A phenylalanine on one of the target's helices sits in the middle of this binding site, with hydrophobic neighbors around it and charged residues toward the rim. The target is a polymerase nucleotidyl transferase domain-containing protein from Verrucomicrobiota, possibly just one domain of it, and the binder is a 64-residue minibinder. All the structures and binding effects here are computed, and none is measured.

Target: MTDLIQQKRDAVSAACREFRVGRLEIFGSAARGDFDAQKSDLDFVASFLPPLHPGVADRFLGLAEALEQIFARPVDLLTESMLRNPVLREEVNRDRTPIYEHRGPETVA

Starting binder: MRRRFDFYALLRRKRAELEALGDPSIDVSVEFDRYFEEMADVIAEYKLENRRLEEEERRRRRAQ

This is the structural model for those sequences.
Amino acid sequence: MTDLIQQKRDAVSAACREFRVGRLEIFGSAARGDFDAQKSDLDFVASFLPPLHPGVADRFLGLAEALEQIFARPVDLLTESMLRNPVLREEVNRDRTPIYEHRGPETVA
Amino acid sequence: MRRRFDFYALLRRKRAELEALGDPSIDVSVEFDRYFEEMADVIAEYKLENRRLEEEERRRRRAQ
């Protein structure tokens, strides 16, 4: 995981809460650690909290815009629906790495 | 440059078109979600093709 992702983690978490993201993951060069800060776009997969409808498309656009502002570069944002394509899913799954997960109401131990 | 198909702009334009209809029988958020999910497979195909083109470019550069 690149240092850039860690430096921005509070801003990422705030955006994920705003857009009701359940899980946000990175993949590609940022996940592998061979990220070129001058040339690489950032690649994300988002899973949104239910209920998805209505409004998930608006949340997808809002999240993509927020991430582009946070990282000052283009982002490539995917959803689980897009990973129905099995070839793309396999490639993404090789290096997808969680960077945000929503904490729902849980039993405190 | 070729990975710059701006599907965000496409989606934003569709959102605005649905609102501009002013049709009270249409729930814009519901219809926009439907359009978004219909586009998911198309977007996935574009992203997969772009990744293949990038891999081919990487192989050519290593062969030089």

The binder meets the target with two helices. Its first lies against the target's Phe60 and Leu61, while its second runs from the target's His53 past Met82 to Leu88. Every edit is in the binder, and each mutant is compared with the working design, the best so far.

What happens with isoleucine in place of Tyr8 and valine in place of Asp33?

Prediction: The mutant is inferior by the score. Tyr8, on the first helix, hydrogen-bonds to the target backbone at Val75 and Leu77. Asp33, on the second, bonds to the target's His53 and to the backbone from Gly55 to Ala57, where a helix begins and an acidic side chain fits well. Neither greasy replacement can make these bonds, and either loss could be responsible.

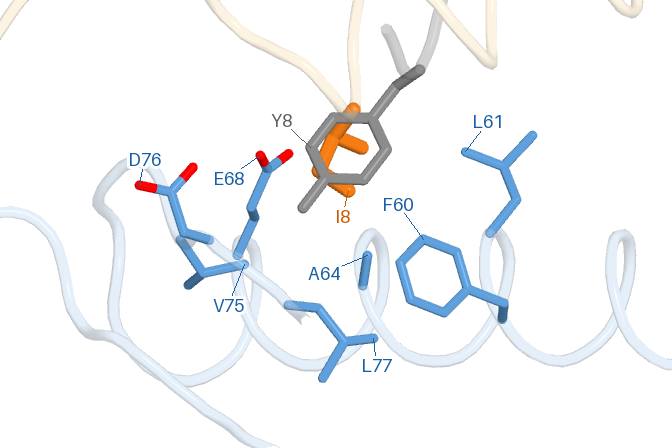
Isoleucine in place of Tyr8 near target Phe60, Val75 and Leu77, with the old side chain gray, the new one orange and target residues blue. Throughout, dashed lines are the polar contacts of just the one model drawn; the text counts only contacts that most of the models share.

How about phenylalanine in place of Ile43 and arginine in place of Ala44?

Prediction: Expect a weaker binder. Both second-helix positions touch the target's Met82. The new ring also reaches target Phe60, but the arginine puts its positive charge near target Arg84, and that repulsion may outweigh the added contact.

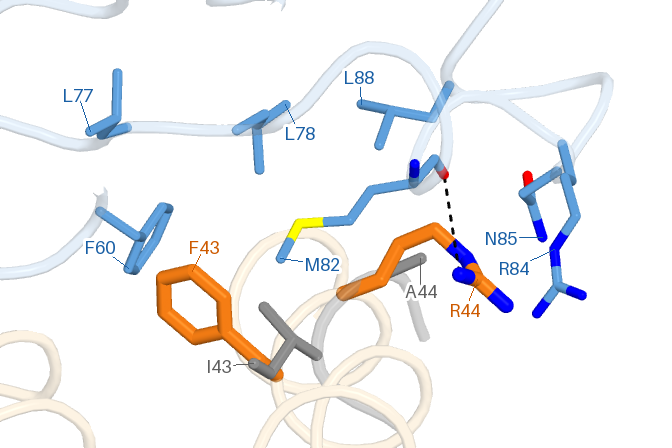
Phenylalanine in place of Ile43 and arginine in place of Ala44, near target Phe60, Met82 and Arg84.

What about tyrosine in place of Phe36 and valine in place of Ala44?

Prediction: Predicted affinity holds about steady. The second helix's ring at 36 stays against target Ala57 and Phe60, trading Thr79 and Met82 for Val56. The valine adds contact with target Asn85 and Leu88, for no net gain.

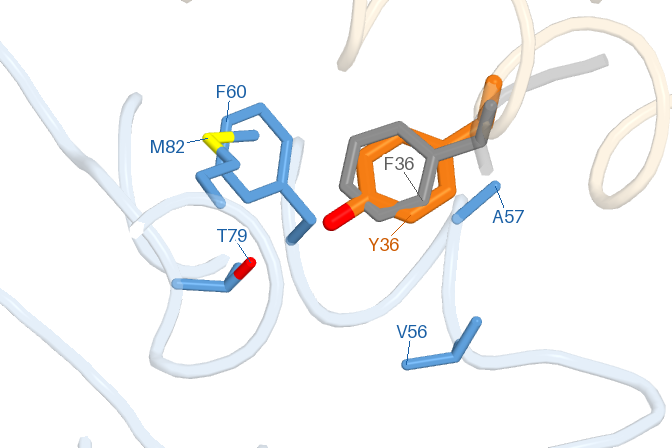
Tyrosine in place of Phe36, among target Val56, Ala57, Phe60 and Met82.

And threonine in place of Glu37, lysine in place of Ala40 and valine in place of Ala44?

Prediction: The score hardly moves. Glu37's hydrogen bond to target Ser81 disappears, but the lysine, a turn along the helix, supplies one instead. The valine again reaches target Leu88.

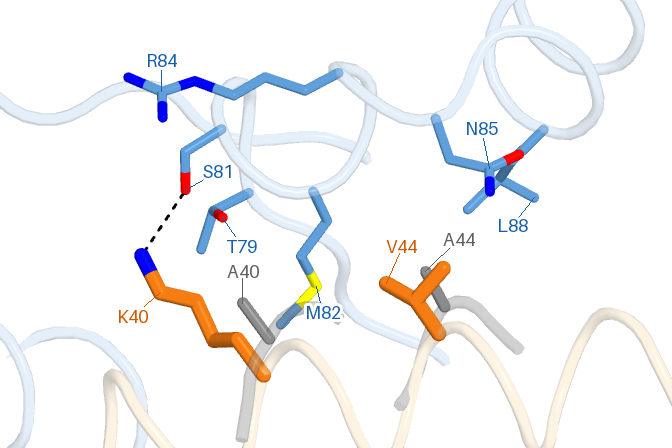
Lysine in place of Ala40 and valine in place of Ala44, near target Ser81, Met82 and Leu88.

What does lysine in place of Arg51 do?

Prediction: It is expected to bind about as well. Far along the second helix, Arg51 forms a salt bridge with target Glu91, whereas the lysine rests against target Leu88. The bridge appears dispensable.

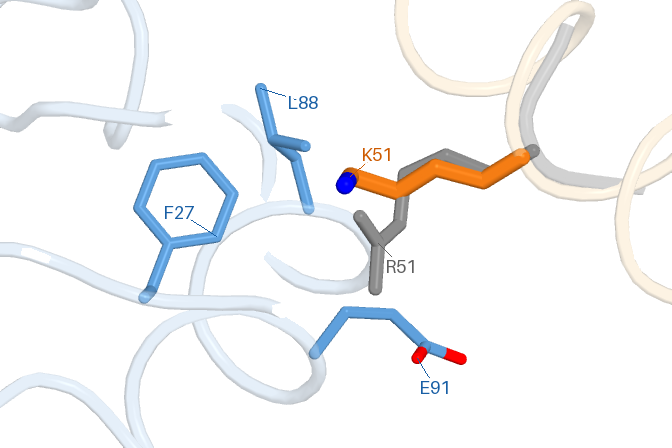
Lysine in place of Arg51, near target Leu88 and Glu91.

What if lysine in place of Arg51 comes with threonine in place of Ser29 and glycine in place of Asp41?

Prediction: Again, predicted affinity is about level. The threonine settles against target Pro54, which the serine only grazed, while the salt bridges to target Arg84 and Glu91 both go. Charge pairs exposed to water often contribute little, which may apply here.

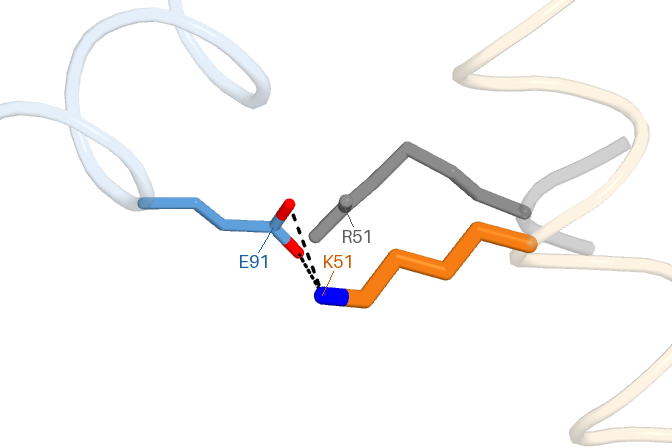
Lysine in place of Arg51 near target Glu91, with the old binder laid onto the new pose.

How does serine in place of Ala40 fare?

Prediction: The mutant roughly ties by the score. Alanine nestles against target Ser81 and Met82, and the more polar serine only brushes them, at no evident cost.

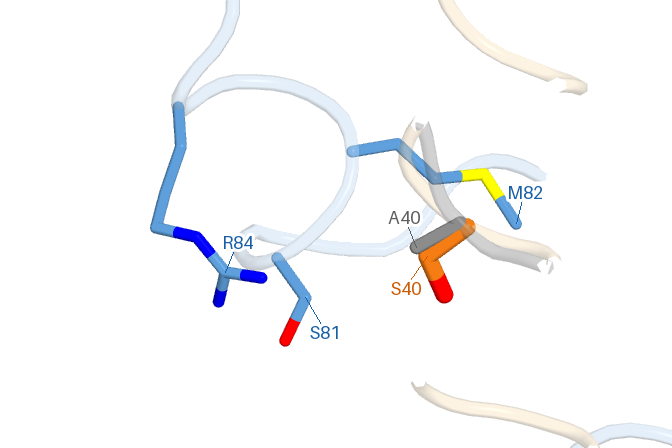
Serine in place of Ala40, beside target Ser81 and Met82.

What of tyrosine in place of Phe36 and tryptophan in place of Asp41?

Prediction: No real change in binding is expected. The tyrosine keeps a ring against target Phe60 and now hydrogen-bonds to Thr79. The tryptophan gives up the salt bridge with target Arg84 and makes little use of its bulk.

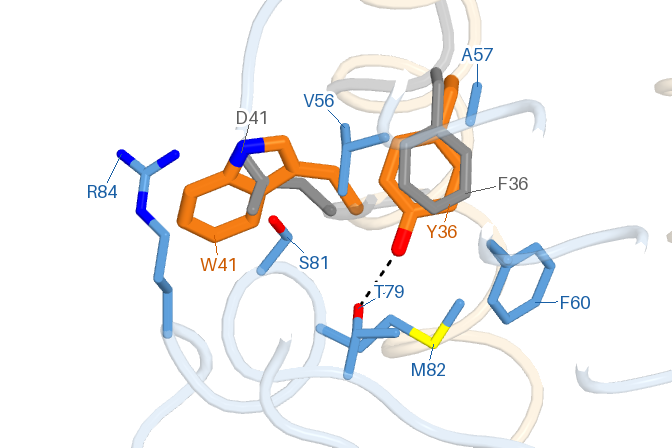
Tyrosine in place of Phe36 and tryptophan in place of Asp41, near target Phe60, Thr79 and Arg84.

What follows from phenylalanine in place of Lys47 and glutamate in place of Leu48?

Prediction: Predicted affinity is much the same. The ring replaces a salt bridge to target Asp76 with contact along the strand from Asp76 to Leu78. The glutamate loses touch with target Val87 but hydrogen-bonds to Asn85. These second-helix edits could be neutral or could offset each other.

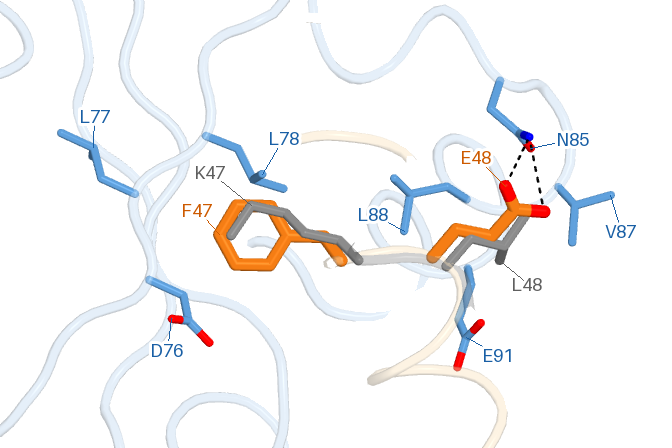
Phenylalanine in place of Lys47 and glutamate in place of Leu48, near target Asp76, Leu78, Asn85 and Leu88.

How about phenylalanine in place of Tyr8 and lysine in place of Ala44?

Prediction: This one is expected to be a weaker binder. The ring keeps Tyr8's hydrophobic contacts, but without a hydroxyl it cannot bond to the target backbone. The lysine touches only target Met82, as alanine did, and binder Asp41 loses its bridge to target Arg84. Either edit could be at fault.

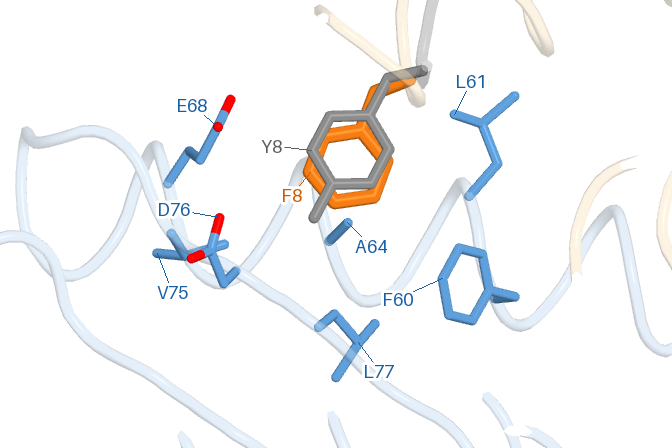
Phenylalanine in place of Tyr8, near target Phe60, Val75 and Leu77.

And glutamate in place of Arg3, serine in place of Tyr8 and glycine in place of Asp41?

Prediction: Predicted affinity is lower. Position 3, in a loop, has no steady contact before or after, and glycine at 41 was tolerated earlier. Suspicion therefore falls on the serine, whose hydroxyl seems too short in reach for the target backbone and which only skims target Leu61 and Ala64.

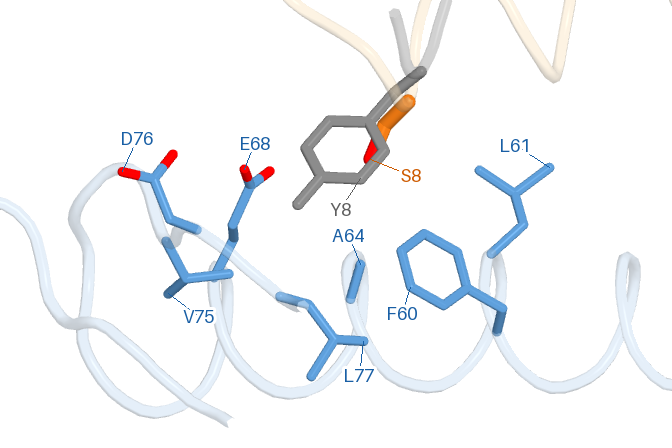
Serine in place of Tyr8, near target Leu61, Ala64, Val75 and Leu77.

What happens with proline in place of Asp41 and phenylalanine in place of Lys47?

Prediction: The mutant is superior by the score, and both edits enter the working design. Salt bridges to target Arg84 and Asp76 go, and the proline makes no steady contact. The ring, now with binder Leu48 beside it, lies against Asp76 and the hydrophobic Phe27, Leu78 and Leu88 of the target. Covering that patch is a plausible benefit, though neither edit is tested alone.

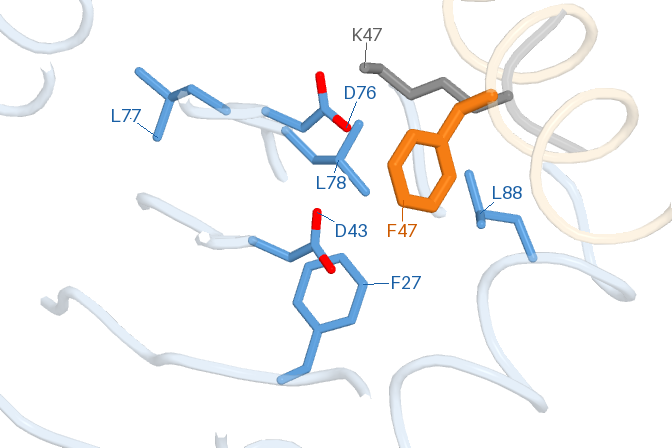
Phenylalanine in place of Lys47, among target Phe27, Asp76, Leu78 and Leu88.

What about leucine in place of Arg4, tyrosine in place of Asp33 and arginine in place of Glu55?

Prediction: A far weaker binder is expected. Arg4 had only glancing contacts, and the new arginine gains a salt bridge to target Glu91. The likeliest cause is the tyrosine, which touches target His53, Pro54 and Val56 but makes none of the aspartate's hydrogen bonds.

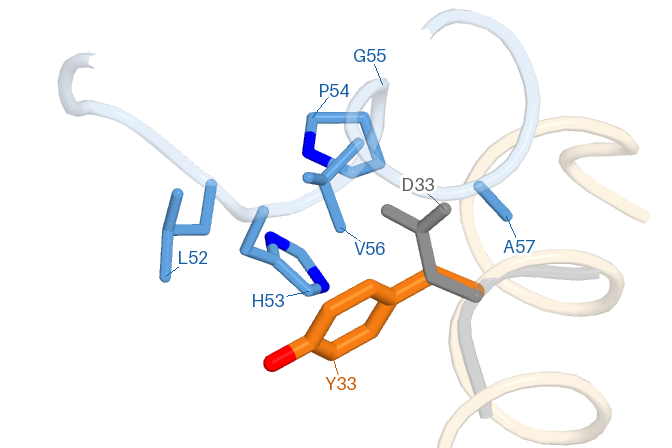
Tyrosine in place of Asp33, beside target His53, Pro54, Gly55 and Val56.

What comes of tyrosine in place of Glu45, leucine in place of Arg51 and glycine in place of Glu57?

Prediction: By the score, it is about even. A hydrogen bond to target Asn85 is lost. The leucine drops the bridge to target Glu91 but also removes a positive charge near target Arg32, perhaps a fair trade. Position 57 stays off the interface.

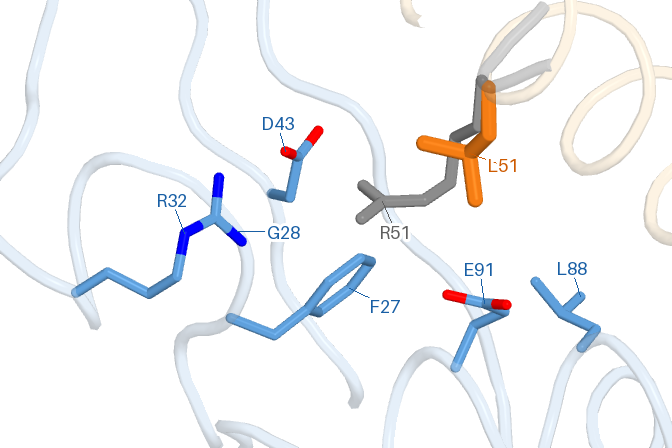
Leucine in place of Arg51, near target Arg32, Leu88 and Glu91.

What does isoleucine in place of Phe36 do?

Prediction: Predicted affinity is lower. Phenylalanine spans target Ala57, Phe60, Thr79 and Met82, while isoleucine reaches only Ala57. This lone edit suggests that being hydrophobic is not enough, and that the spot needs a ring's reach.

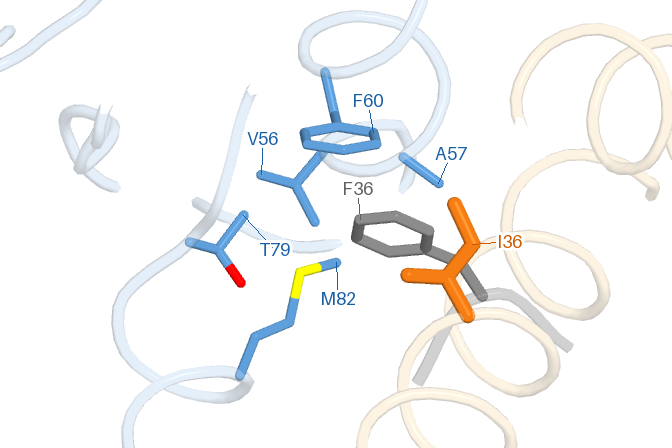
Isoleucine in place of Phe36, near target Ala57, Phe60, Thr79 and Met82.

And isoleucine in place of Arg12 with tryptophan in place of Phe36?

Prediction: It comes out inferior by the score. The isoleucine still touches target Leu61, and the tryptophan keeps phenylalanine's partners while adding target Val56. Binder Glu37 and Ala44 lose hold of target Ser81 and Met82, so the larger ring may nudge the helix, but the contacts do not settle the cause.

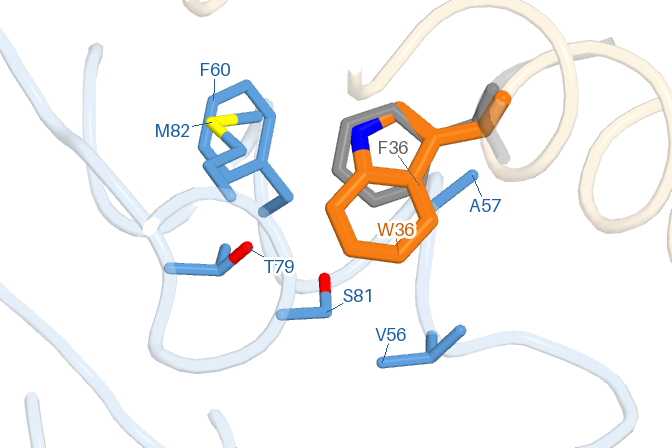
Tryptophan in place of Phe36, among target Val56, Phe60, Ser81 and Met82.

How does tryptophan in place of Phe7 fare?

Prediction: Predicted affinity is higher, and the edit is carried forward. Phe7, on the first helix, touched target Phe60 at the start, but at this stage neither ring makes steady contact. Nearby, binder Tyr8 gains contact with target Glu68. The effect may be indirect, as the contacts offer no clear explanation.

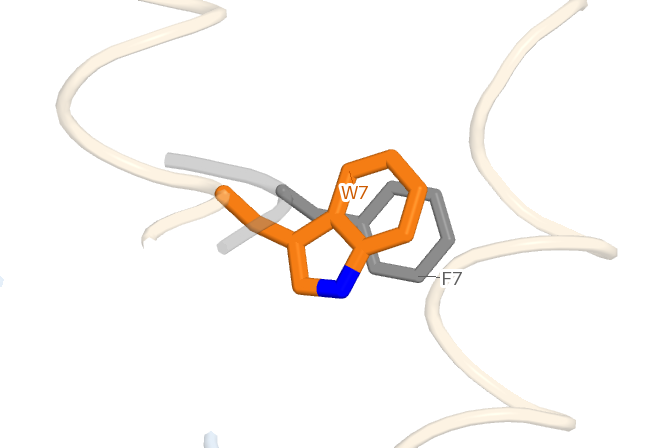
Tryptophan in place of Phe7, with no target residue close enough to be drawn.

What about methionine in place of Leu10, glycine in place of Ala44 and methionine in place of Tyr46?

Prediction: The mutant is expected to be a stronger binder, and all three edits are kept. Positions 10 and 46 have no steady target contact before or after, and the glycine loosens contact with target Met82. Yet binder Trp7 now meets target Phe60 and Asp76. The helices may seat differently, though no single edit can be credited.

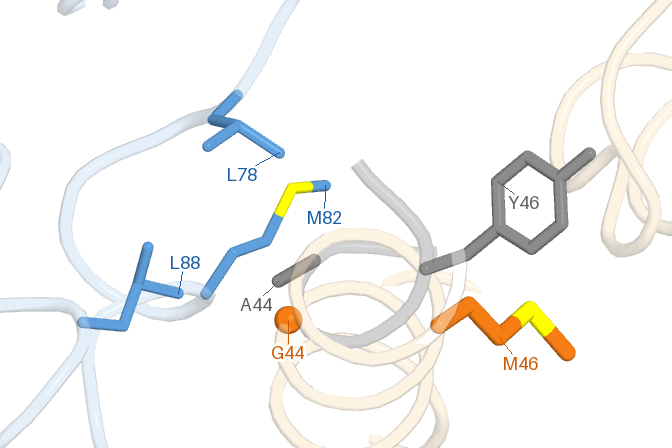
Glycine in place of Ala44 and methionine in place of Tyr46, near target Leu78, Met82 and Leu88.

That mutant is the best overall, carrying Trp7, Met10, Pro41, Gly44, Met46 and Phe47. It is far superior to the starting binder by the score, and its interface is predicted with confidence.

Final binder: MRRRFDWYAMLRRKRAELEALGDPSIDVSVEFDRYFEEMAPVIGEMFLENRRLEEEERRRRRAQ

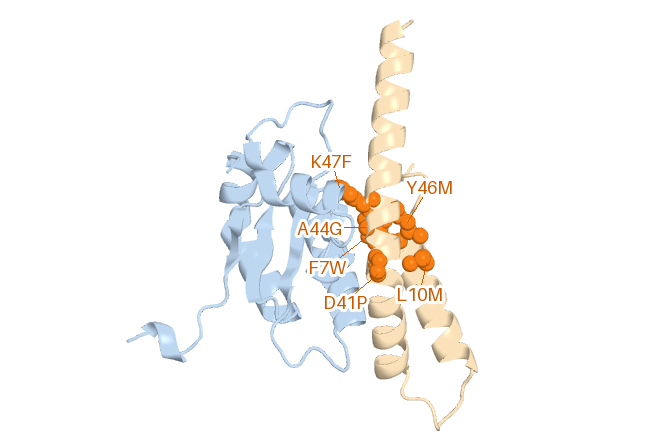
The final complex, with the target pale blue, the binder pale orange and side chains that differ from the start as orange spheres.

The predictions favor a binder that combines hydrophobic cover with hydrogen bonds to the target's backbone. Keep Tyr8, whose ring meets target Phe60 and whose hydroxyl reaches Val75 and Leu77, and keep Asp33 against target His53 through Ala57. Every mutant that changes either is predicted to be weaker, though each carries other edits too.

Around target Phe60, the predictions favor tryptophan at binder position 7 and phenylalanine at 36, where tyrosine is tolerated, isoleucine is worse and tryptophan is doubtful. Binder Leu11 and Phe32 cover target Leu61, and Arg15 pairs with target Asp58, though none of the three is varied. Phenylalanine at 47 appears to suit the target's Phe27, Leu78 and Leu88.

Keep position 44 small and uncharged, since arginine and lysine there appear only in mutants predicted to be weaker. The salt bridges from binder positions 41, 47 and 51 look expendable, so avoid protecting them at the expense of the aromatic contacts or the backbone hydrogen bonds.